# Minibinder design against a Leptospira LEA-2 domain protein

The target is the late embryogenesis abundant protein LEA-2 subgroup domain-containing protein from Leptospira.

Target sequence: MRKILLISIFLFISKCSSQYGVIKEVKDDFKNSSTLTLEVYANSESTAKGAKTLFLNFTKSFDSNSAGVIRCAISAKTLVGGQQRFSSSIFLKIDSKKINIKLTANKIAATELLDLSIRSGEFFVTNELQNDILNANSLSVRFYSGEIAYDVDYSNSDLNVIKELIKKRPII

Starting binder: NSSGLNFSPLSPPAREEPIARLRRWLRDVAREEVGDAAESPEGQALIERAVDELMRQLLGDDQ

Structure prediction before any mutation:
Amino acid sequence: MRKILLISIFLFISKCSSQYGVIKEVKDDFKNSSTLTLEVYANSESTAKGAKTLFLNFTKSFDSNSAGVIRCAISAKTLVGGQQRFSSSIFLKIDSKKINIKLTANKIAATELLDLSIRSGEFFVTNELQNDILNANSLSVRFYSGEIAYDVDYSNSDLNVIKELIKKRPII
Amino acid sequence: NSSGLNFSPLSPPAREEPIARLRRWLRDVAREEVGDAAESPEGQALIERAVDELMRQLLGDDQ
């Protein structure tokens, strides 16, 4: 009946943050500029409790010199340890197309308070990537922690909101 | 000679929204690591300290 059902409902509610999968717009009237933001995340298929999640934080910027440049900041859990071998590359899989992306602004952060380590980096979502995504039915990402690869698949809902971001212009 | 964070000349809300999104995700990850203890005040304090430390490093405040 019972406790299991209530726990399942509670866990579902706790897991569904209203901030994920929602495009937000921030305007700056003094600079005549606007920014759209979107965050999505996915868990690695492969298993594990506390599984490797991949956080994507998109920003689309409009100003007098930019007509919607899109950046994507990526963050993921990484292995804790003395081995700091860290690939700055990821692979996007857009349908059957596999694209090697070299991240910039790479960071590794760690806290011994929780034995937790995080990697981050960013890349530009080029016009070619935007077109590939707009025409796609699936989006997956491979990222690395040391030599270990982790694959995450984004839901169709997440893919659709990313497409919406690519198409969206700020409201004047 | 100020060495603080140098954000682009965006308004505070446009700069803060991406940061707030990252912080929320880090809190979610940290809560998962703490598990059931995250409901206690001690667990919550541990999460906030861990997230603060991670955010400082990710934003480059450790100069």
């Amino acid at each position: 009946m019972r406790k299991i059902l209530l726990i399942s409902i509670f866990l579902f509610i706790s897991k569904c943050s209203s901030q994920y999968g929602v495009i937000k717009e921030v305007k700056d009237d003094f600079k005549n500029s606007s920014t759209l933001t979107l965050e999505v995340y996915a868990n690695s298929e492969s298993t594990a409790k506390g599984a490797k999640t991949l956080f994507l934080n998109f920003t689309k910027s409009f100003d007098s010199n930019s007509a919607g440049v899109i950046r994507c900041a990526i963050s993921a859990k990484t292995l804790v340890g003395g081995q700091q071998r860290f690939s700055s590359s990821i692979f996007l899989k857009i349908d059957s197309k596999k694209i090697n992306i070299k991240l910039t602004a790479n960071k590794i952060a760690a806290t011994e308070l929780l034995d937790l380590s995080i990697r981050s980096g960013e890349f530009f979502v080029t016009n070619e990537l935007q077109n590939d995504i707009l025409n796609a039915n699936s989006l997956s990402v491979r990222f690395y922690s040391g030599e270990i690869a982790y694959d995450v698949d984004y839901s169709n809902s997440d893919l659709n909101v990313i497409k919406e971001l690519i198409k969206k212009r700020p409201i004047i | 000679n100020s060495s603080g964070l140098n954000f682009s000349p965006l308004s505070p809300p446009a700069r803060e929204e991406p940061i707030a999104r990252l912080r929320r995700w880090l809190r979610d990850v940290a809560r998962e690591e703490v598990g059931d203890a995250a409901e206690s005040p001690e667990g919550q304090a541990l999460i906030e300290r861990a997230v603060d430390e991670l955010m400082r490093q990710l934003l480059g405040d450790d100069q």

All structures and binding outcomes here are computed predictions, not measurements.

## 1. P13→K, V34→F, L58→R

When P13→K, V34→F and L58→R enter the starting design, predicted binding declines sharply. The model cannot place this candidate reliably. Originally, P13 grazes target V26, V34 in helix 1 meets target L114, and L58 in helix 2 rests on target A109 and I118. Bulk or charge at these nonpolar contacts may be responsible.

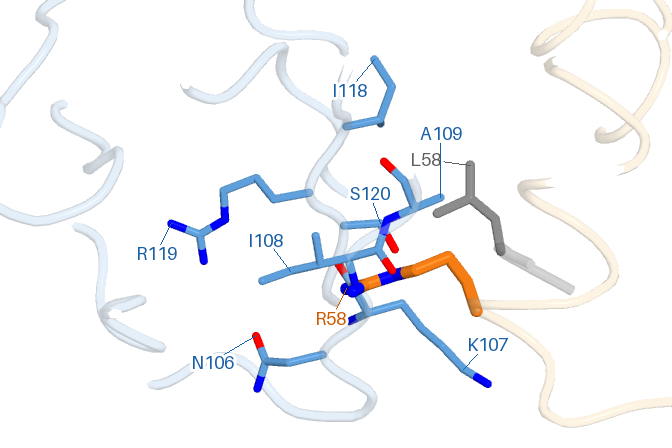
L58→R near target A109 and I118, with the old side chain gray, the new one orange and target residues blue. Dashes in these pictures mark polar contacts in a single prediction; the text goes by what most predictions agree on, which may be fewer bonds.

## 2. R21→F, L54→A, G60→I

Given R21→F, L54→A and G60→I, the model expects greatly diminished binding and finds no convincing pose. Phenylalanine cannot reproduce the salt bridge from R21 in helix 1 to target E39. Alanine probably underfills the site of L54 in helix 2, among target A109–T111, L116 and I118. Loop residue G60 only skims target K107.

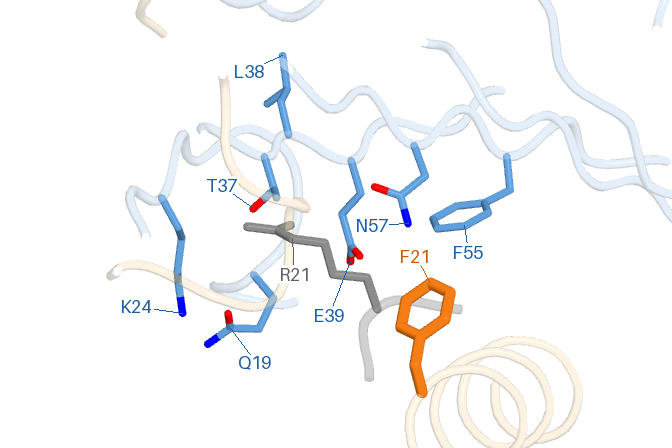
R21→F near target T37, E39 and N57.

## 3. A50→M, E53→L, L54→F

Together, A50→M, E53→L and L54→F are a large predicted loss for binding. No dependable complex emerges. In helix 2, A50 sits against target L113 and L114, and E53 hydrogen-bonds to target T111. Leucine's side chain cannot make that bond, and enlarging positions 50 and 54 may crowd the interface.

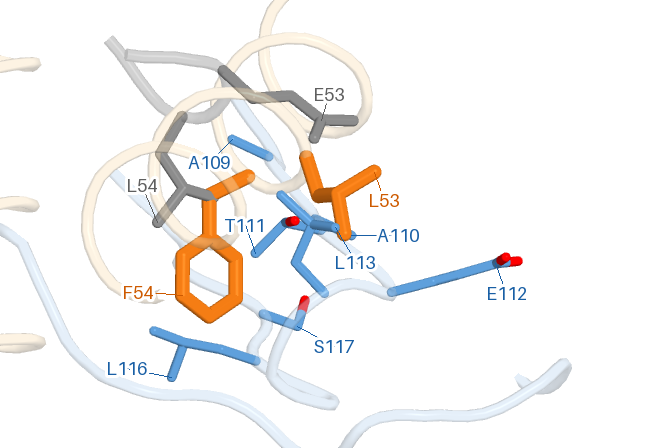
L54→F and E53→L near target T111, L113 and L116.

## 4. R21→K, E32→D, Q57→R

The R21→K, E32→D, Q57→R candidate looks like a much worse binder in the model. Its placement is uncertain. Lysine keeps R21's charge but offers fewer hydrogen bonds, and E32 has no lasting target contact. Arginine may fit poorly where Q57, in helix 2, touches target A109 and hydrogen-bonds to the backbone of A110.

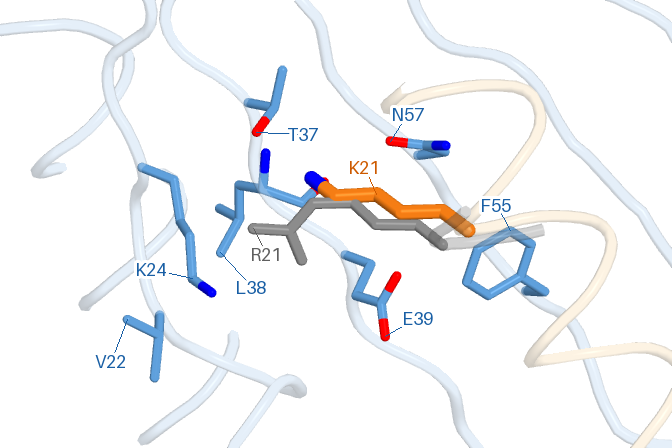
R21→K near target V22, T37 and E39.

## 5. R21→L, E33→Q, L54→T

With R21→L, E33→Q and L54→T, predicted binding falls steeply. No pose is trustworthy. The substitutions remove the binder's charges from two salt bridges, R21 to target E39 and E33 to target K77, and put a small polar residue in L54's hydrophobic site. Their separate effects are unknown.

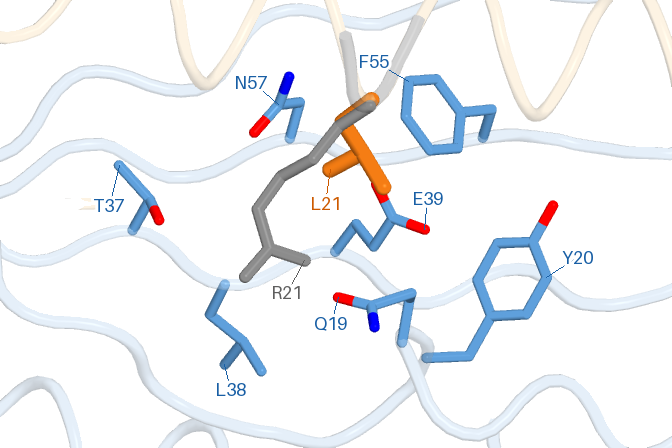
R21→L near target Q19, T37 and E39.

## 6. A50→V, E53→K, L58→Y

Given A50→V, E53→K and L58→Y, the model expects far weaker binding and settles on no clear pose. Branched valine suits a helix less well than alanine and may crowd target L113 and L114. Lysine reverses the charge beside target T111, and tyrosine adds bulk near target A109 and I118.

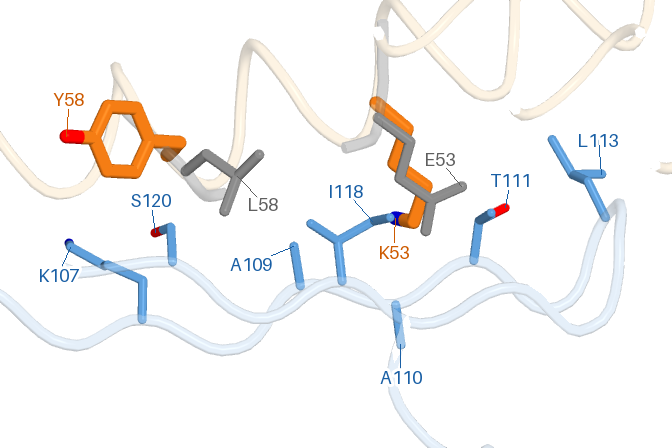
L58→Y and E53→K near target A109, T111 and I118.

## 7. E33→D, E53→H, Q57→N

Combined, E33→D, E53→H and Q57→N are a predicted loss for binding. D33 keeps the salt bridge to target K77, H53 keeps the hydrogen bond to target T111, and binder E17 gains a salt bridge to target K24. N57 still touches target A109 but loses the bond to the A110 backbone, so its shorter reach is one possible cause.

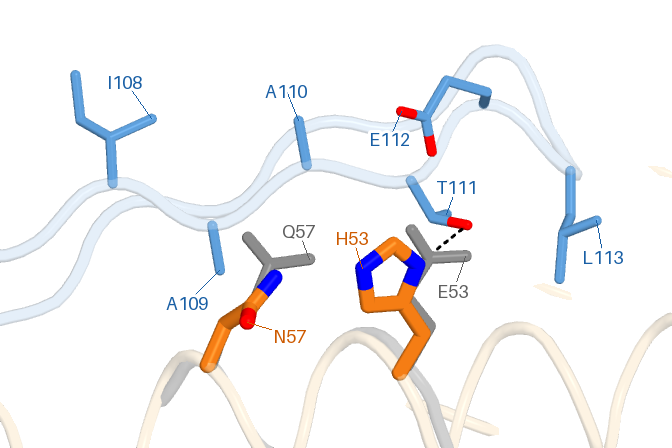
Q57→N and E53→H near target A109, A110 and T111.

## 8. V29→P, A30→N, E33→L

The V29→P, A30→N, E33→L candidate is modelled as a far poorer binder. It has no reliable pose. Proline probably distorts helix 1 where V29 meets target K77 and L116. Asparagine adds polarity where A30 brushes target L114 and L116, and leucine cannot form E33's salt bridge to target K77.

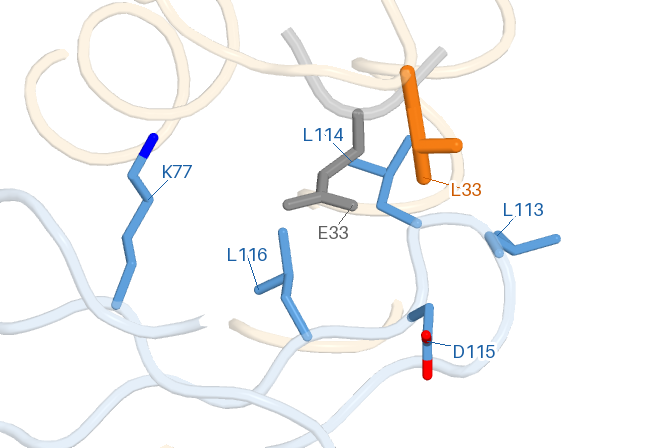
E33→L near target K77, L114 and L116.

## 9. L10→Y, R49→Y, E53→A

When L10→Y, R49→Y and E53→A are introduced, predicted binding drops heavily. The binder's position is unresolved. Loop residue L10 and helix 2 residue R49 make only glancing contacts, with target K31 and L113 respectively. Removing E53's hydrogen bond to target T111 is therefore a plausible, though unisolated, cause.

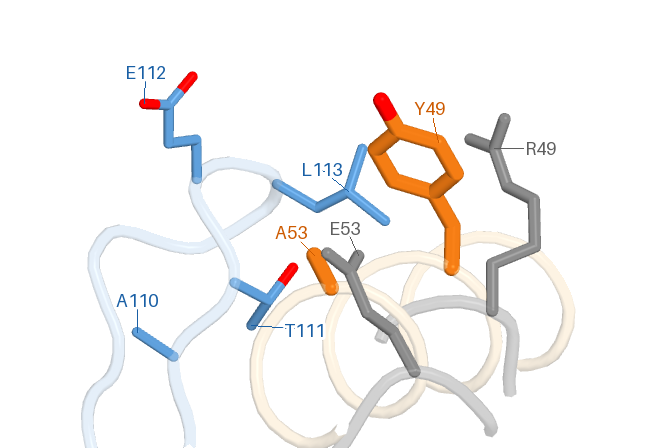
E53→A and R49→Y near target T111 and L113.

## 10. L10→Y, E17→N, L58→Y

Given L10→Y, E17→N and L58→Y, the model expects diminished binding. Y58 trades target I118 for contacts with K107 and a hydrogen bond to S120, keeping A109. Y10 finds no stable partner, and N17 in helix 1 gives up E17's packing against target V26 and T37. The pose shifts, parting binder S11 from target D28 and binder P18 from target N57. These losses may outweigh the new contacts.

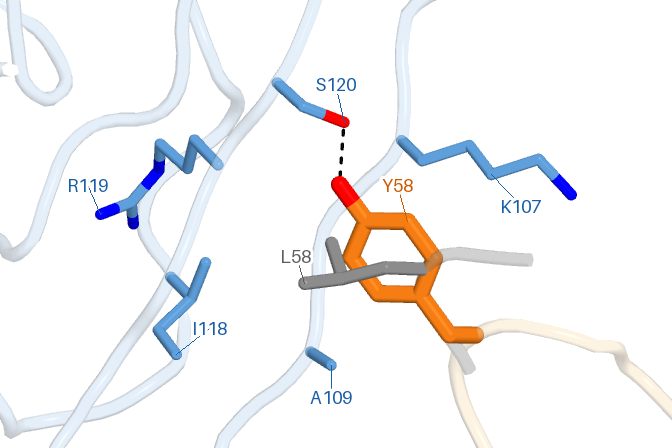
L58→Y near target K107, A109 and S120.

## 11. E53→Y

E53→Y alone is a large predicted loss for binding. The model no longer finds a credible complex. Glutamate both lies against target T111 and hydrogen-bonds to it, and a rigid aromatic ring probably cannot match that geometry, despite its hydroxyl group.

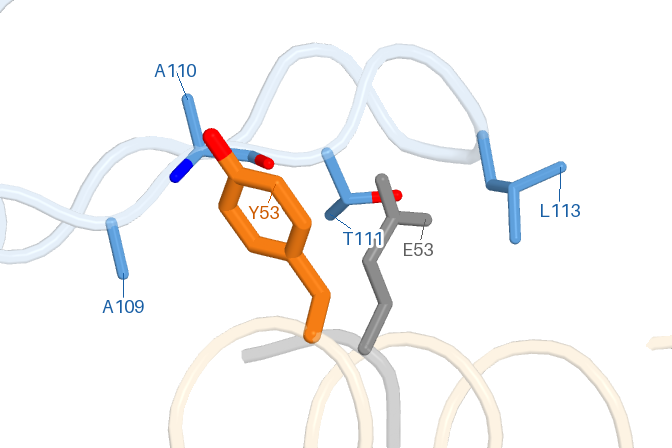
E53→Y near target T111 and L113.

## 12. A14→P

The A14→P candidate looks like a worse binder in the prediction. A14, early in helix 1, lightly touches target V26 and T35, whereas proline holds no contact. The pose moves, and binder S11, E17 and P18 lose contacts with target D28, T37 and N57 respectively. A third consecutive proline may restrict the backbone too much.

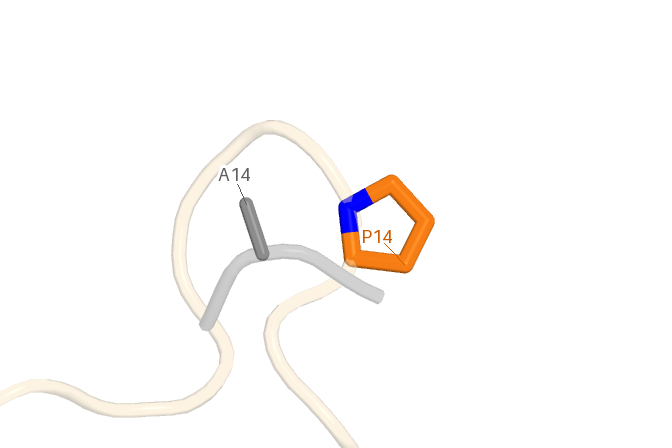
A14→P, with no target residue close enough to be drawn.

## 13. W25→F

When W25→F is introduced, predicted binding improves. In helix 1, tryptophan covers target F55, S75, A76 and I118, while phenylalanine covers T53, F55 and S75. Binder F7, P13 and E17 gain packing against target A73, D28 and K24 respectively, although binder D28 loses its hydrogen bond to target Y20. The smaller ring may let the binder settle better against the strands. This candidate becomes the best design so far, and F25 is carried forward.

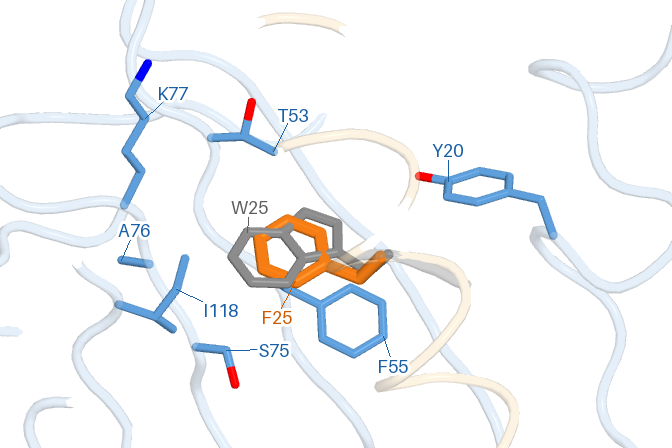
W25→F near target T53, F55 and S75.

## 14. L5→R

Given L5→R, the model expects much weaker binding than for the best design so far. L5, in the N-terminal loop, lies against target S120 and G121, but arginine makes no persistent contact. Binder F7 also leaves target A73, and binder S11 leaves target D28. Leucine seems to help anchor the loop in this design.

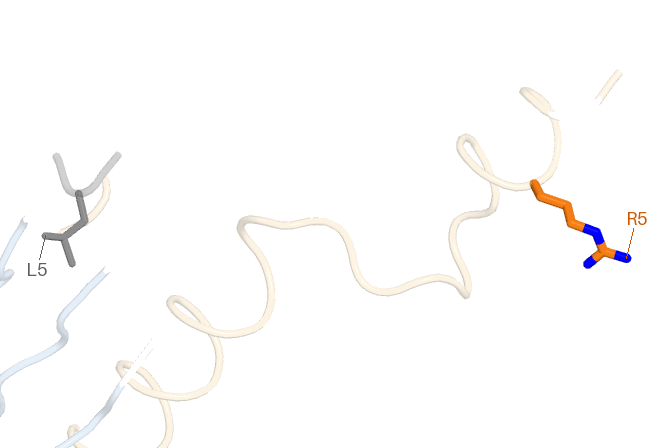
L5→R, with no target residue close enough to be drawn.

## 15. Q57→W

Q57→W is a severe predicted loss for binding. No well-defined pose remains. Glutamine fits against target A109 and hydrogen-bonds to the A110 backbone, and tryptophan is probably too bulky and rigid to do the same.

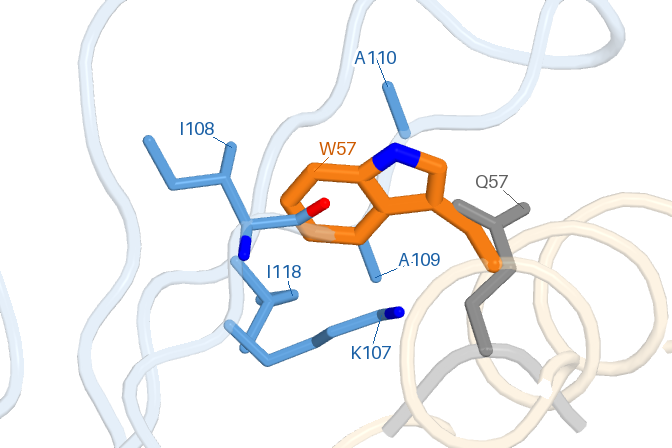
Q57→W near target A109 and A110.

## 16. R21→D

The R21→D candidate is modelled as a worse binder than the best design so far. Arginine hydrogen-bonds to target T37 and the backbones of Q19 and V22, and forms a salt bridge with E39. Aspartate pairs with target K24 instead but brings its negative charge close to E39. That repulsion may contribute, along with contacts lost by binder S11, P13 and P18.

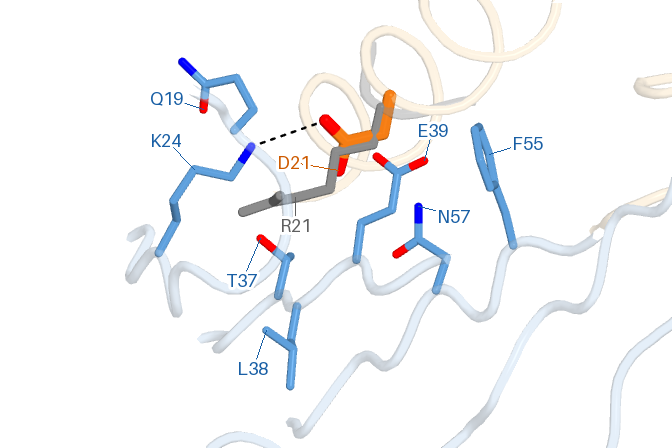
R21→D near target K24 and E39.

## 17. G4→K, P18→K, R21→G

When G4→K, P18→K and R21→G enter the best design so far, predicted binding improves. K18 in helix 1 exchanges proline's contacts with target N57 and T59 for a salt bridge to target E122. G21 only skims target E39, F55 and N57, so arginine's network is dispensable here. K4 in the loop has no regular partner. Binder P13 and E17 gain packing against target V26, while binder F7 leaves target A73. The new salt bridge and the room freed by glycine may help, but neither is tested alone. All three substitutions are kept.

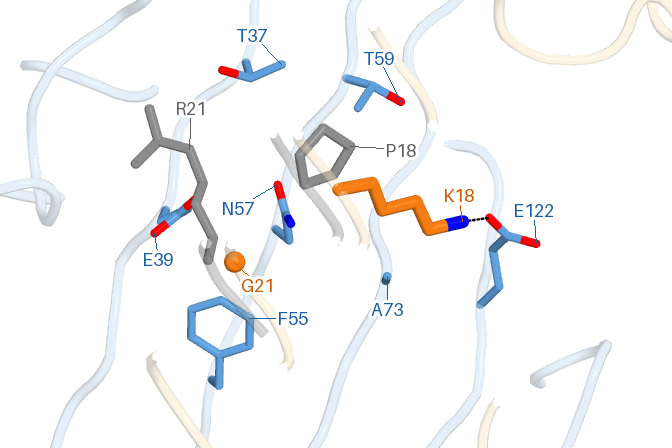
R21→G and P18→K near target E39, N57 and E122.

## Final design

The best design overall carries G4→K, P18→K, R21→G and W25→F. It is predicted to bind far better than the starting design, with a confidently modelled interface.

Final binder: NSSKLNFSPLSPPAREEKIAGLRRFLRDVAREEVGDAAESPEGQALIERAVDELMRQLLGDDQ

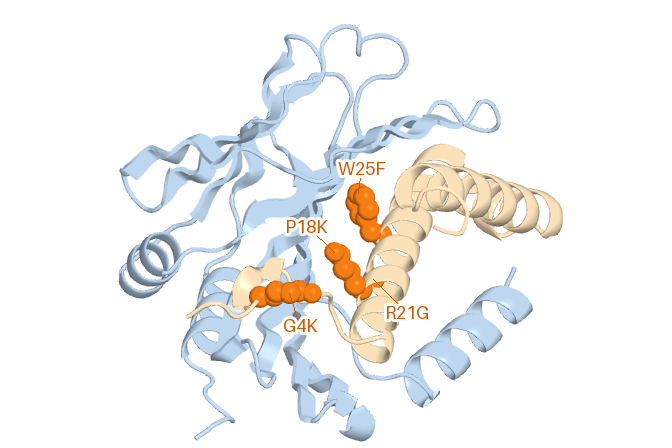
The final complex, with the target pale blue, the binder pale orange and the side chains that differ from the start as orange spheres.

## What the target wants

The predictions favor a hydrophobic core across the target's strands and its L113–L114 loop. Binder F25, preferred over tryptophan, covers target T53, F55, S75, A76 and I118 in the final complex. Aliphatic binder residues L26, V29, V34, L46, A50, L54 and L58 cover target A109, L113, L114, L116 and I118, although those tested change only in combinations.

Around this core, the predictions favor keeping binder E53 and Q57, which hydrogen-bond to target T111 and the A110 backbone. Salt bridges link binder E17, K18, R24 and E33 to target K24, E122, E39 and K77 respectively. Binder position 21 can be glycine, at least alongside K4 and K18.

The clearest binder substitutions to avoid, each predicted to be harmful alone, are tyrosine at 53, tryptophan at 57, arginine at 5, proline at 14 and aspartate at 21.